# Editing a minibinder against a Chloroflexota J domain-containing protein

The target was a J domain-containing protein from Chloroflexota, and the binder was a 73-residue minibinder. All structures and binding changes here were computed, not measured.

Target sequence: MADYYNTLKIKNNATDAEIRQAFRKLARQYHPDLNPGDDDAETRFKSINEAYEVLSKPDSRRKYDRHGDNWKNADRIEEQRKRYGGSPFGTFTSGRGRRTSQASDPFANLEDLVGNIGGSSFGGFRGSGSRSISTETAVAVSLEDAFNGTSVTATLNVRGRERRFEVNIPPGVDTGSVVRISPDSGTRLRFNLTIEPHETFKRTGNDLQTDVDIPFEDAILGGEAEITTIEGKQVWVKIPAESQNGQRIRFRGQGMPKLNNPEDRGDLYVTVRPSLPTNLNEDELAVIREYKEMRATDAELTP

Starting binder: MSSYIKSIFLYKRYKDGSIVLETLMDKNGNGPAKVTESGDNESVKVEYSSKNTEEVELYIFTKDGDSLVIKPK

Predicted complex (target, then binder):
Amino acid sequence: MADYYNTLKIKNNATDAEIRQAFRKLARQYHPDLNPGDDDAETRFKSINEAYEVLSKPDSRRKYDRHGDNWKNADRIEEQRKRYGGSPFGTFTSGRGRRTSQASDPFANLEDLVGNIGGSSFGGFRGSGSRSISTETAVAVSLEDAFNGTSVTATLNVRGRERRFEVNIPPGVDTGSVVRISPDSGTRLRFNLTIEPHETFKRTGNDLQTDVDIPFEDAILGGEAEITTIEGKQVWVKIPAESQNGQRIRFRGQGMPKLNNPEDRGDLYVTVRPSLPTNLNEDELAVIREYKEMRATDAELTP
Amino acid sequence: MSSYIKSIFLYKRYKDGSIVLETLMDKNGNGPAKVTESGDNESVKVEYSSKNTEEVELYIFTKDGDSLVIKPK
């Protein structure tokens, strides 16, 4: 599929006005009234209209820029999911139970939705009736899910019979953990776990690290700061007087659970990050100037 | 080309509401999924990004009309 921006002969940073101007120019050039019986012009005109339909609307342009051609298939896929109980390709969960003769169109619909209409099928004679499948899937797990435990649902449809399995992922898993299950003799599932980076916490083994930004005056005078733990609890951290930038405060047992003993947790380390204010008024600046003078005087009196 | 696996798809719903279906292996065997055969055993290896997603579903379809759907919570 050609790039819509290339179809209109514009750059991908084009303004809405540039898109409209390019469309009008090309639509006039390849208009059927000016090119009767020209199949190449007709093809170009259809392509130009398709590109403009997507790029002229802010919502569809934004989705196209993010996802490319795949975004158009999403609306049809989601419609099919709603019709089939939330899964466009799989089992029907509505009604009295499983439908046993539903195999004829799911593969065709899926392939049609991704635009592979003319592809050949390699569905010839089977050499054996007892084939097996092994899957190795990288499963991305959030840090919160690694803390709480989570699960993976596997749904097998074999000869029209649906079987559903829930695979538990225990608390304390880390990147490199492997979960294996053999739901039957012909199916082996392996899940290689990867823990996603977290916006707030950094994990080292079972320990967690986070930064806390505090006003510089609270670092000097002492104070309190609020943090959110991995389980979502709000706790107050006492900041000692004269705390330095990069100083770490240890909270025992507030890290990740250990895999084989989830009640035994690592620690949380909170790094103090004093912040300097901006947009100070004249009174505040005067206080800072006075403090600076006091420190200079004390340095001269202290040998 | 696999003699048993027909196609592999990855459904993603992003936190912004966008929905994407990625073809990891089409019926001609093209795509980023690694499918290997050893005798009557077919191994499928898939890697994907879950960045900014709410829901991910992996679909594996066989030439015999069977399927496997994997849905992380």

At the starting site, binder strand 4 paired with target S132 to A138, and strand 6 with target S151 to N157. Other binder residues met a helical region that included target H67, I77, E78 and R81. Each trial edited the baseline, meaning the best design up to then.

## Trial 1: Y48R + K63E

Per the model, binding after Y48R + K63E moved sharply downward. Binder Y48 had rested against target A138 and hydrogen-bonded to its backbone, while binder K63 only grazed target F122 and G123. The variant could not be placed reliably. Losing the aromatic ring may have hurt, but neither edit was tested alone.

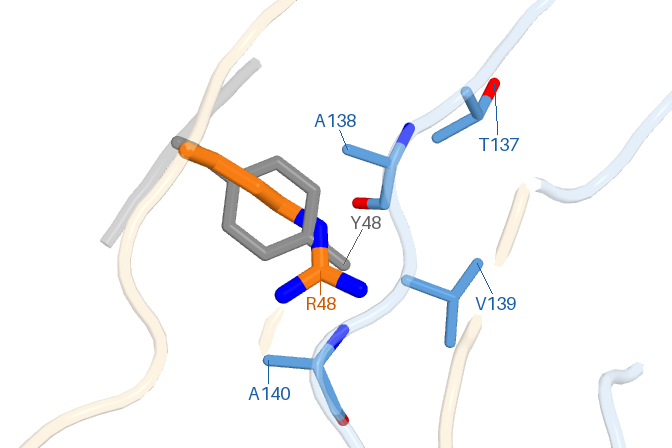
Y48R overlaid on the baseline pose near target A138 and V139, with the old side chain gray, the new one orange and target residues blue. Here and below, any dashes link polar atoms that lie close in one sampled model; a bond that most other predictions lack is treated as absent in the text.

## Trial 2: D66N + L68N

After D66N + L68N, predicted affinity was much lower. Binder D66 had touched target V158 and hydrogen-bonded to the R159 backbone, and binder L68 had leaned on target L156. No dependable pose emerged. Asparagine is a poor partner for leucine, though removing the charge at binder 66 could also have mattered.

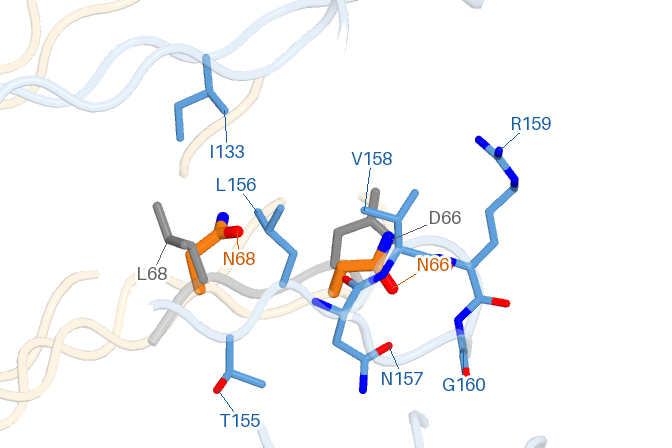
D66N + L68N overlaid on the baseline pose near target L156, V158 and R159.

## Trial 3: K27Q + K45T + P72M

With K27Q + K45T + P72M, the binder was expected to bind less strongly. Its K27 had hydrogen-bonded to the target G119 backbone, while K45 and P72 lay against target E136 and V139, respectively. The new placement was too uncertain to show which change mattered.

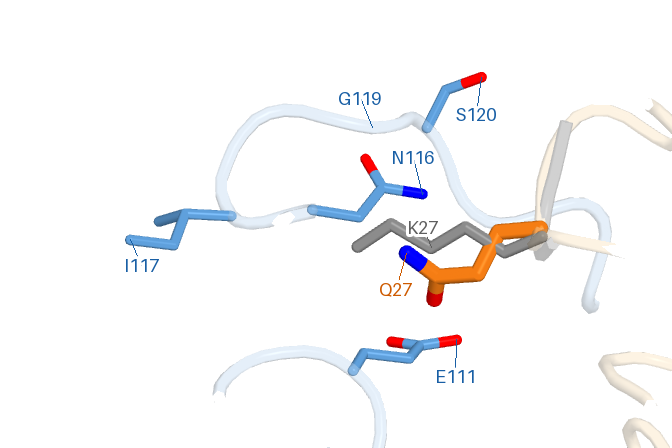
K27Q overlaid on the baseline pose near target G119 and S120.

## Trial 4: Y59F + K73D

Modelled binding after Y59F + K73D fell steeply. Binder Y59 had only brushed target P88, but binder K73 had paired with the target S151 backbone and formed a salt bridge with E166. No trustworthy pose resulted. Turning that lysine into an acid plausibly replaced attraction with repulsion.

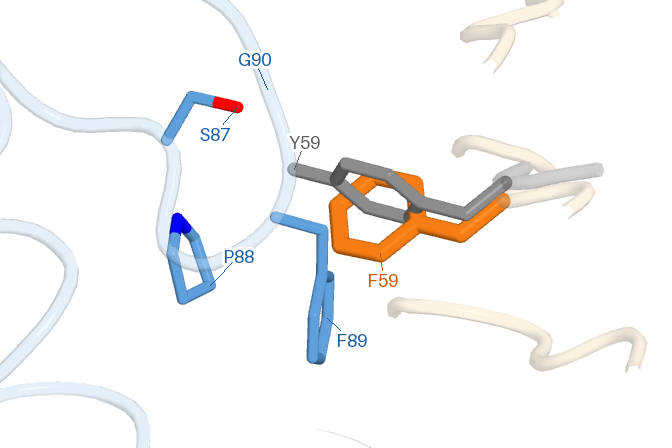
Y59F overlaid on the baseline pose near target P88 and F89.

## Trial 5: S2D + F61Q

After S2D + F61Q, computed affinity was lower. Binder D2 gained faint contact with target G124 to R126. Binder Q61 still met target F107, though an amide probably suited that ring less than phenylalanine had. The pose shifted, bringing binder Y59 against target L110 but breaking hydrogen bonds from binder S3 and D40 to target R131 and S132. The starting design remained the baseline.

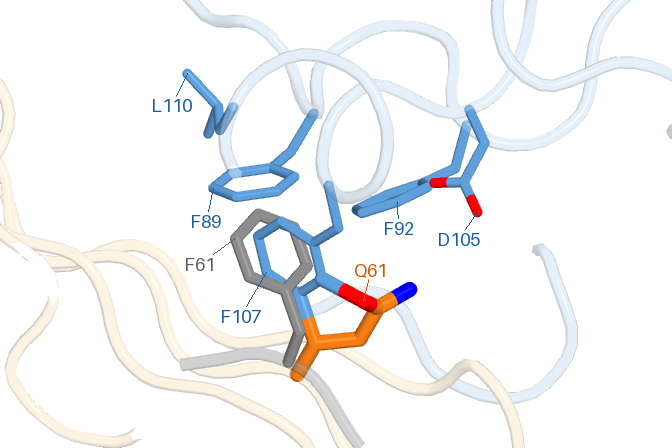
F61Q near target F107 and L110.

## Trial 6: S7N + I19V + V69T

With S7N + I19V + V69T, the binder was predicted to bind more strongly. Its N7 picked up target V114, and T69 kept the backbone pairing with target T155. Binder I19 had sat against target A74 and E78, whereas V19 just skimmed T91. The pose moved, losing the salt bridge from binder D16 to target R66 and some packing against H67. These contacts did not explain the gain. All three edits were carried forward.

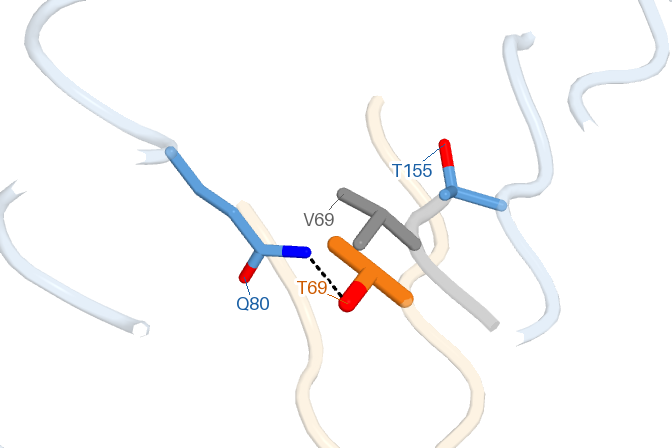
V69T near target Q80 and T155.

## Trial 7: K27N + E57Q

Per the model, binding after K27N + E57Q moved downward. Binder position 27 had no steady partner before or after, and Q57 lost the light contact E57 had made with target R81. As the pose shifted, the binder also lost its S3 hydrogen bond to target R131 and its Y11 packing against R81. Removing an acid near R81 may have contributed.

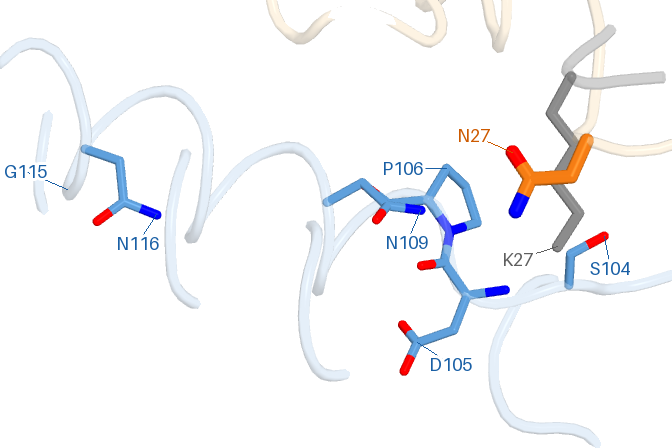
K27N near target D105 and N116.

## Trial 8: G17A + E47M

After G17A + E47M, expected affinity was far lower. Binder G17 had no regular target contact, and binder E47 scarcely reached target A138. The variant had no reliable pose, and such sparse contacts left the drop unexplained. Glycine tolerates backbone angles that alanine does not, so strain within the binder was one possibility.

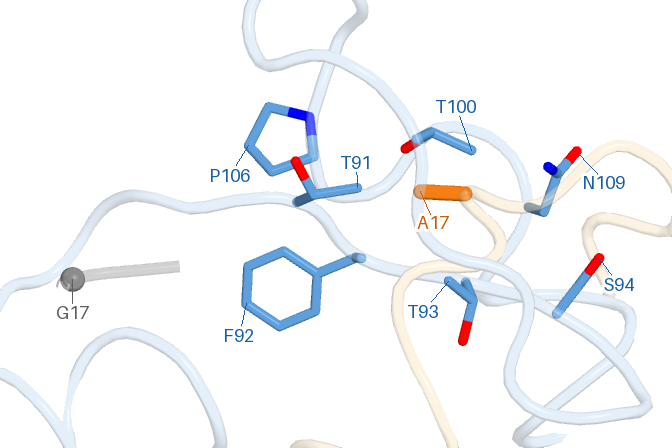
G17A overlaid on the baseline pose near target F92 and T93.

## Trial 9: F9Y + P72L

With F9Y + P72L, the binder was expected to bind more strongly. Its Y9 gave up the contact F9 had made with target V114, and L72 met target T137 where P72 had met V139. In the shifted pose, binder Y4, Y11 and V46 gained packing against target I133, F89 and T137, respectively, although V46 lost its backbone bond to A138. Leucine may have suited the strand better than proline, but the methionine-containing trial 3 showed that removing proline was no guarantee. Both edits joined the baseline.

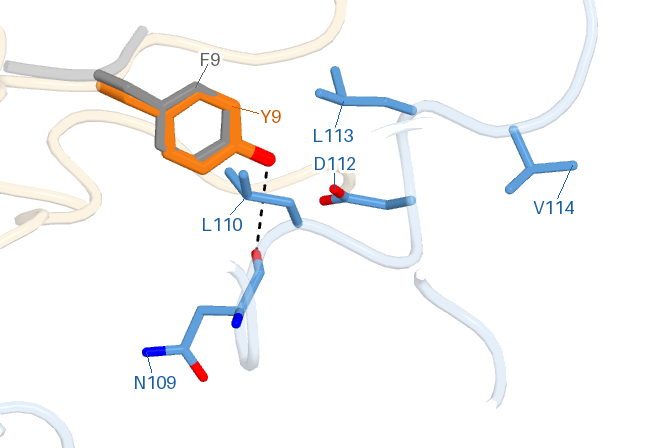
F9Y near target L110 and V114.

## Trial 10: V19S + V20T

Modelled binding after V19S + V20T moved neither clearly up nor down. Binder position 19 traded packing against target F92 for a glancing contact with R66, position 20 stayed unengaged, and binder Y11 left target F89. Those aromatic contacts were apparently dispensable. The baseline stayed unchanged.

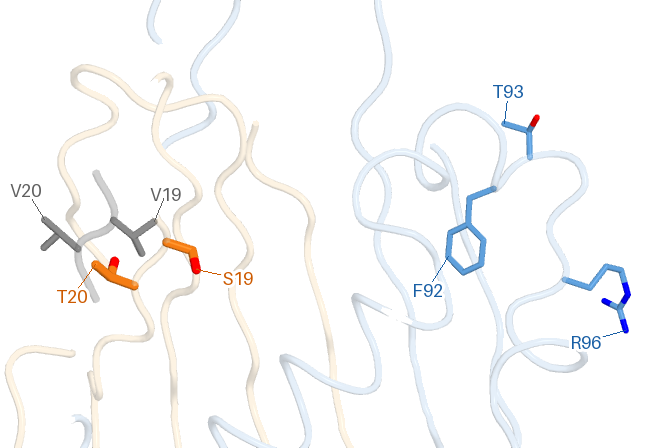
V19S + V20T near target F92 and R96.

## Trial 11: R13F + V19L

After R13F + V19L, predicted affinity was much lower. Binder R13 had hydrogen-bonded to target S87, and binder V19 had lain against target F92. The variant's position could not be established. A phenylalanine side chain cannot make that hydrogen bond, but the leucine could also have been responsible.

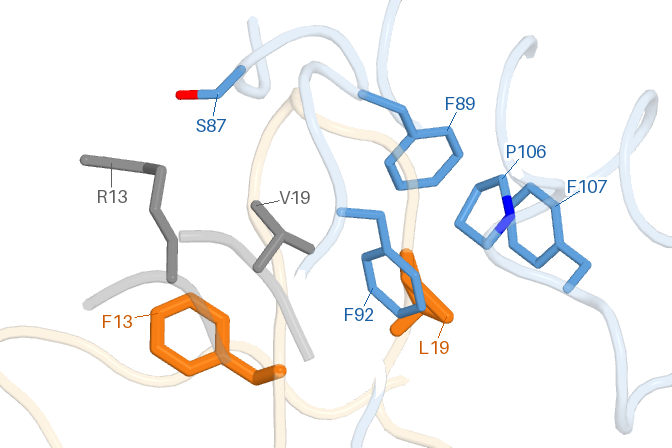
R13F + V19L overlaid on the baseline pose near target S87 and F92.

## Trial 12: R13K + K45S + L68N

With R13K + K45S + L68N, the binder was predicted to bind far less strongly. The replaced residues had contacted target S87, E136 and L156, respectively, and no credible pose was found. L68N had now appeared in two large losses, suggesting that target L156 needed a nonpolar neighbor. However, binder positions 13 and 45 had also been edited in earlier losses.

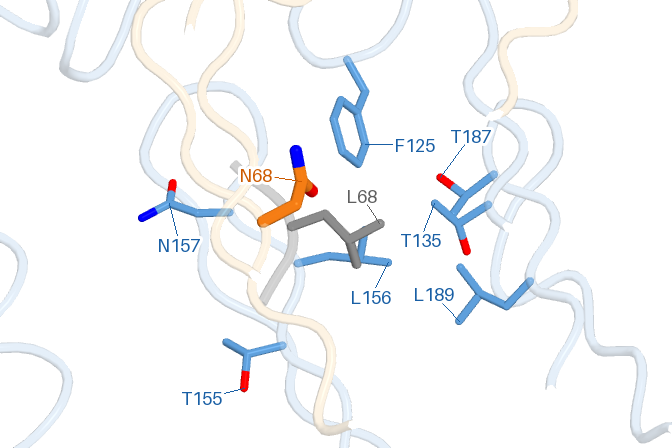
L68N overlaid on the baseline pose near target L156 and L189.

## Trial 13: E42D + K73R

Per the model, binding after E42D + K73R moved upward. Both edits conserved charge. Binder D42 kept the salt bridge to target R131 and the backbone pairing with S132 and S134. Binder R73 kept the bridge to target E196, which by then was K73's partner.

The pose shifted: binder D40 added a hydrogen bond to target S132, binder L72 reached target F191, and binder Y59 moved from target I77 to F107. Contacts with target F89 and F92 disappeared. The gain may have come from this reseating, and both edits were kept.

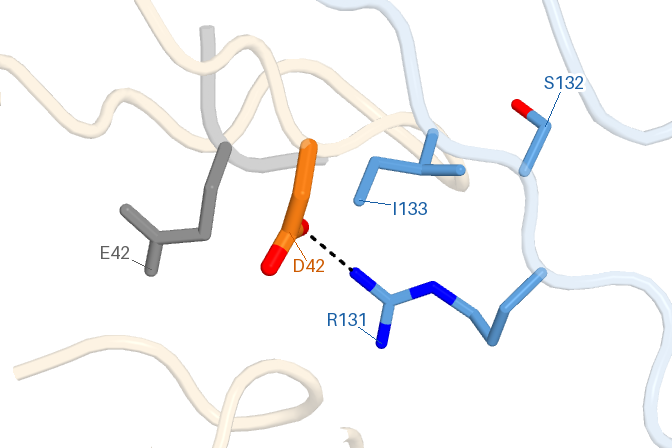
E42D near target R131, S132 and I133.

## Trial 14: D42F + V46I

After D42F + V46I, computed affinity was lower. Both binder positions kept their backbone pairing, and I46 added packing against target T137. Binder F42, however, could only lie against target R131, without a salt bridge. The pose moved, and binder E37 lost its own bridge to R131, while binder D40 and N41 lost hydrogen bonds to target S132 and S134. Weakening this polar network probably outweighed the extra packing.

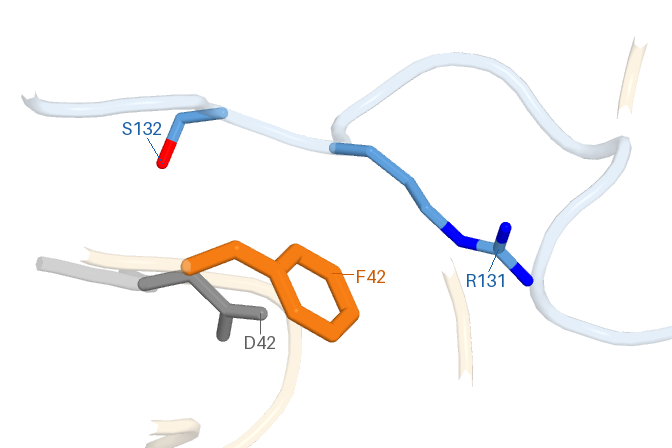
D42F near target R131 and S132.

## What the target wants from a binder

The best design came from trial 13 and carried S7N + F9Y + I19V + E42D + V69T + P72L + K73R. It was predicted to bind far better than the start, with a confidently modelled interface.

Final binder: MSSYIKNIYLYKRYKDGSVVLETLMDKNGNGPAKVTESGDNDSVKVEYSSKNTEEVELYIFTKDGDSLTIKLR

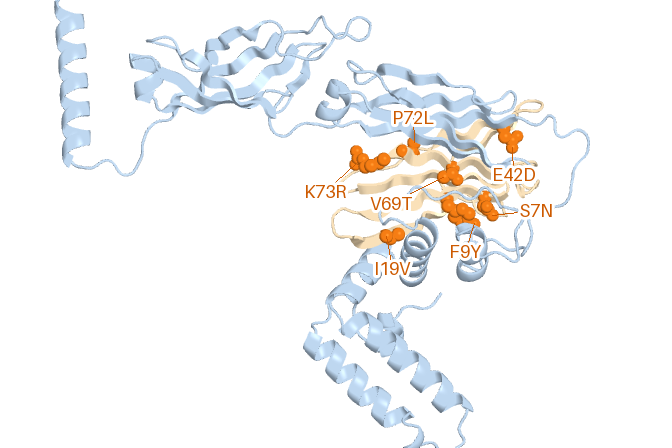
The final complex, with the target pale blue, the binder pale orange and side chains changed from the start as orange spheres.

The predictions favored backbone pairing along both target strands: binder 40 to 46 with target S132 to E136, and binder 67 to 71 with target T153 to N157. They also favored complementary charges, with acids at binder 37 and 42 for target R131, acids at 55 and 57 for target R81, and a base at 73 for target E196.

For packing, the favored design placed binder L68 against target L156, I70 and L72 against F191, aromatics at 59 and 61 against F107, and Y48 against A138. Binder 19 and 20 tolerated small polar residues.

The predictions argued against removing the acid at binder 42 or 57, reversing the charge at 73, putting polar amides at 61 or 68, or replacing Y48 with arginine. Since every trial combined edits, each of these position-level lessons remains an inference.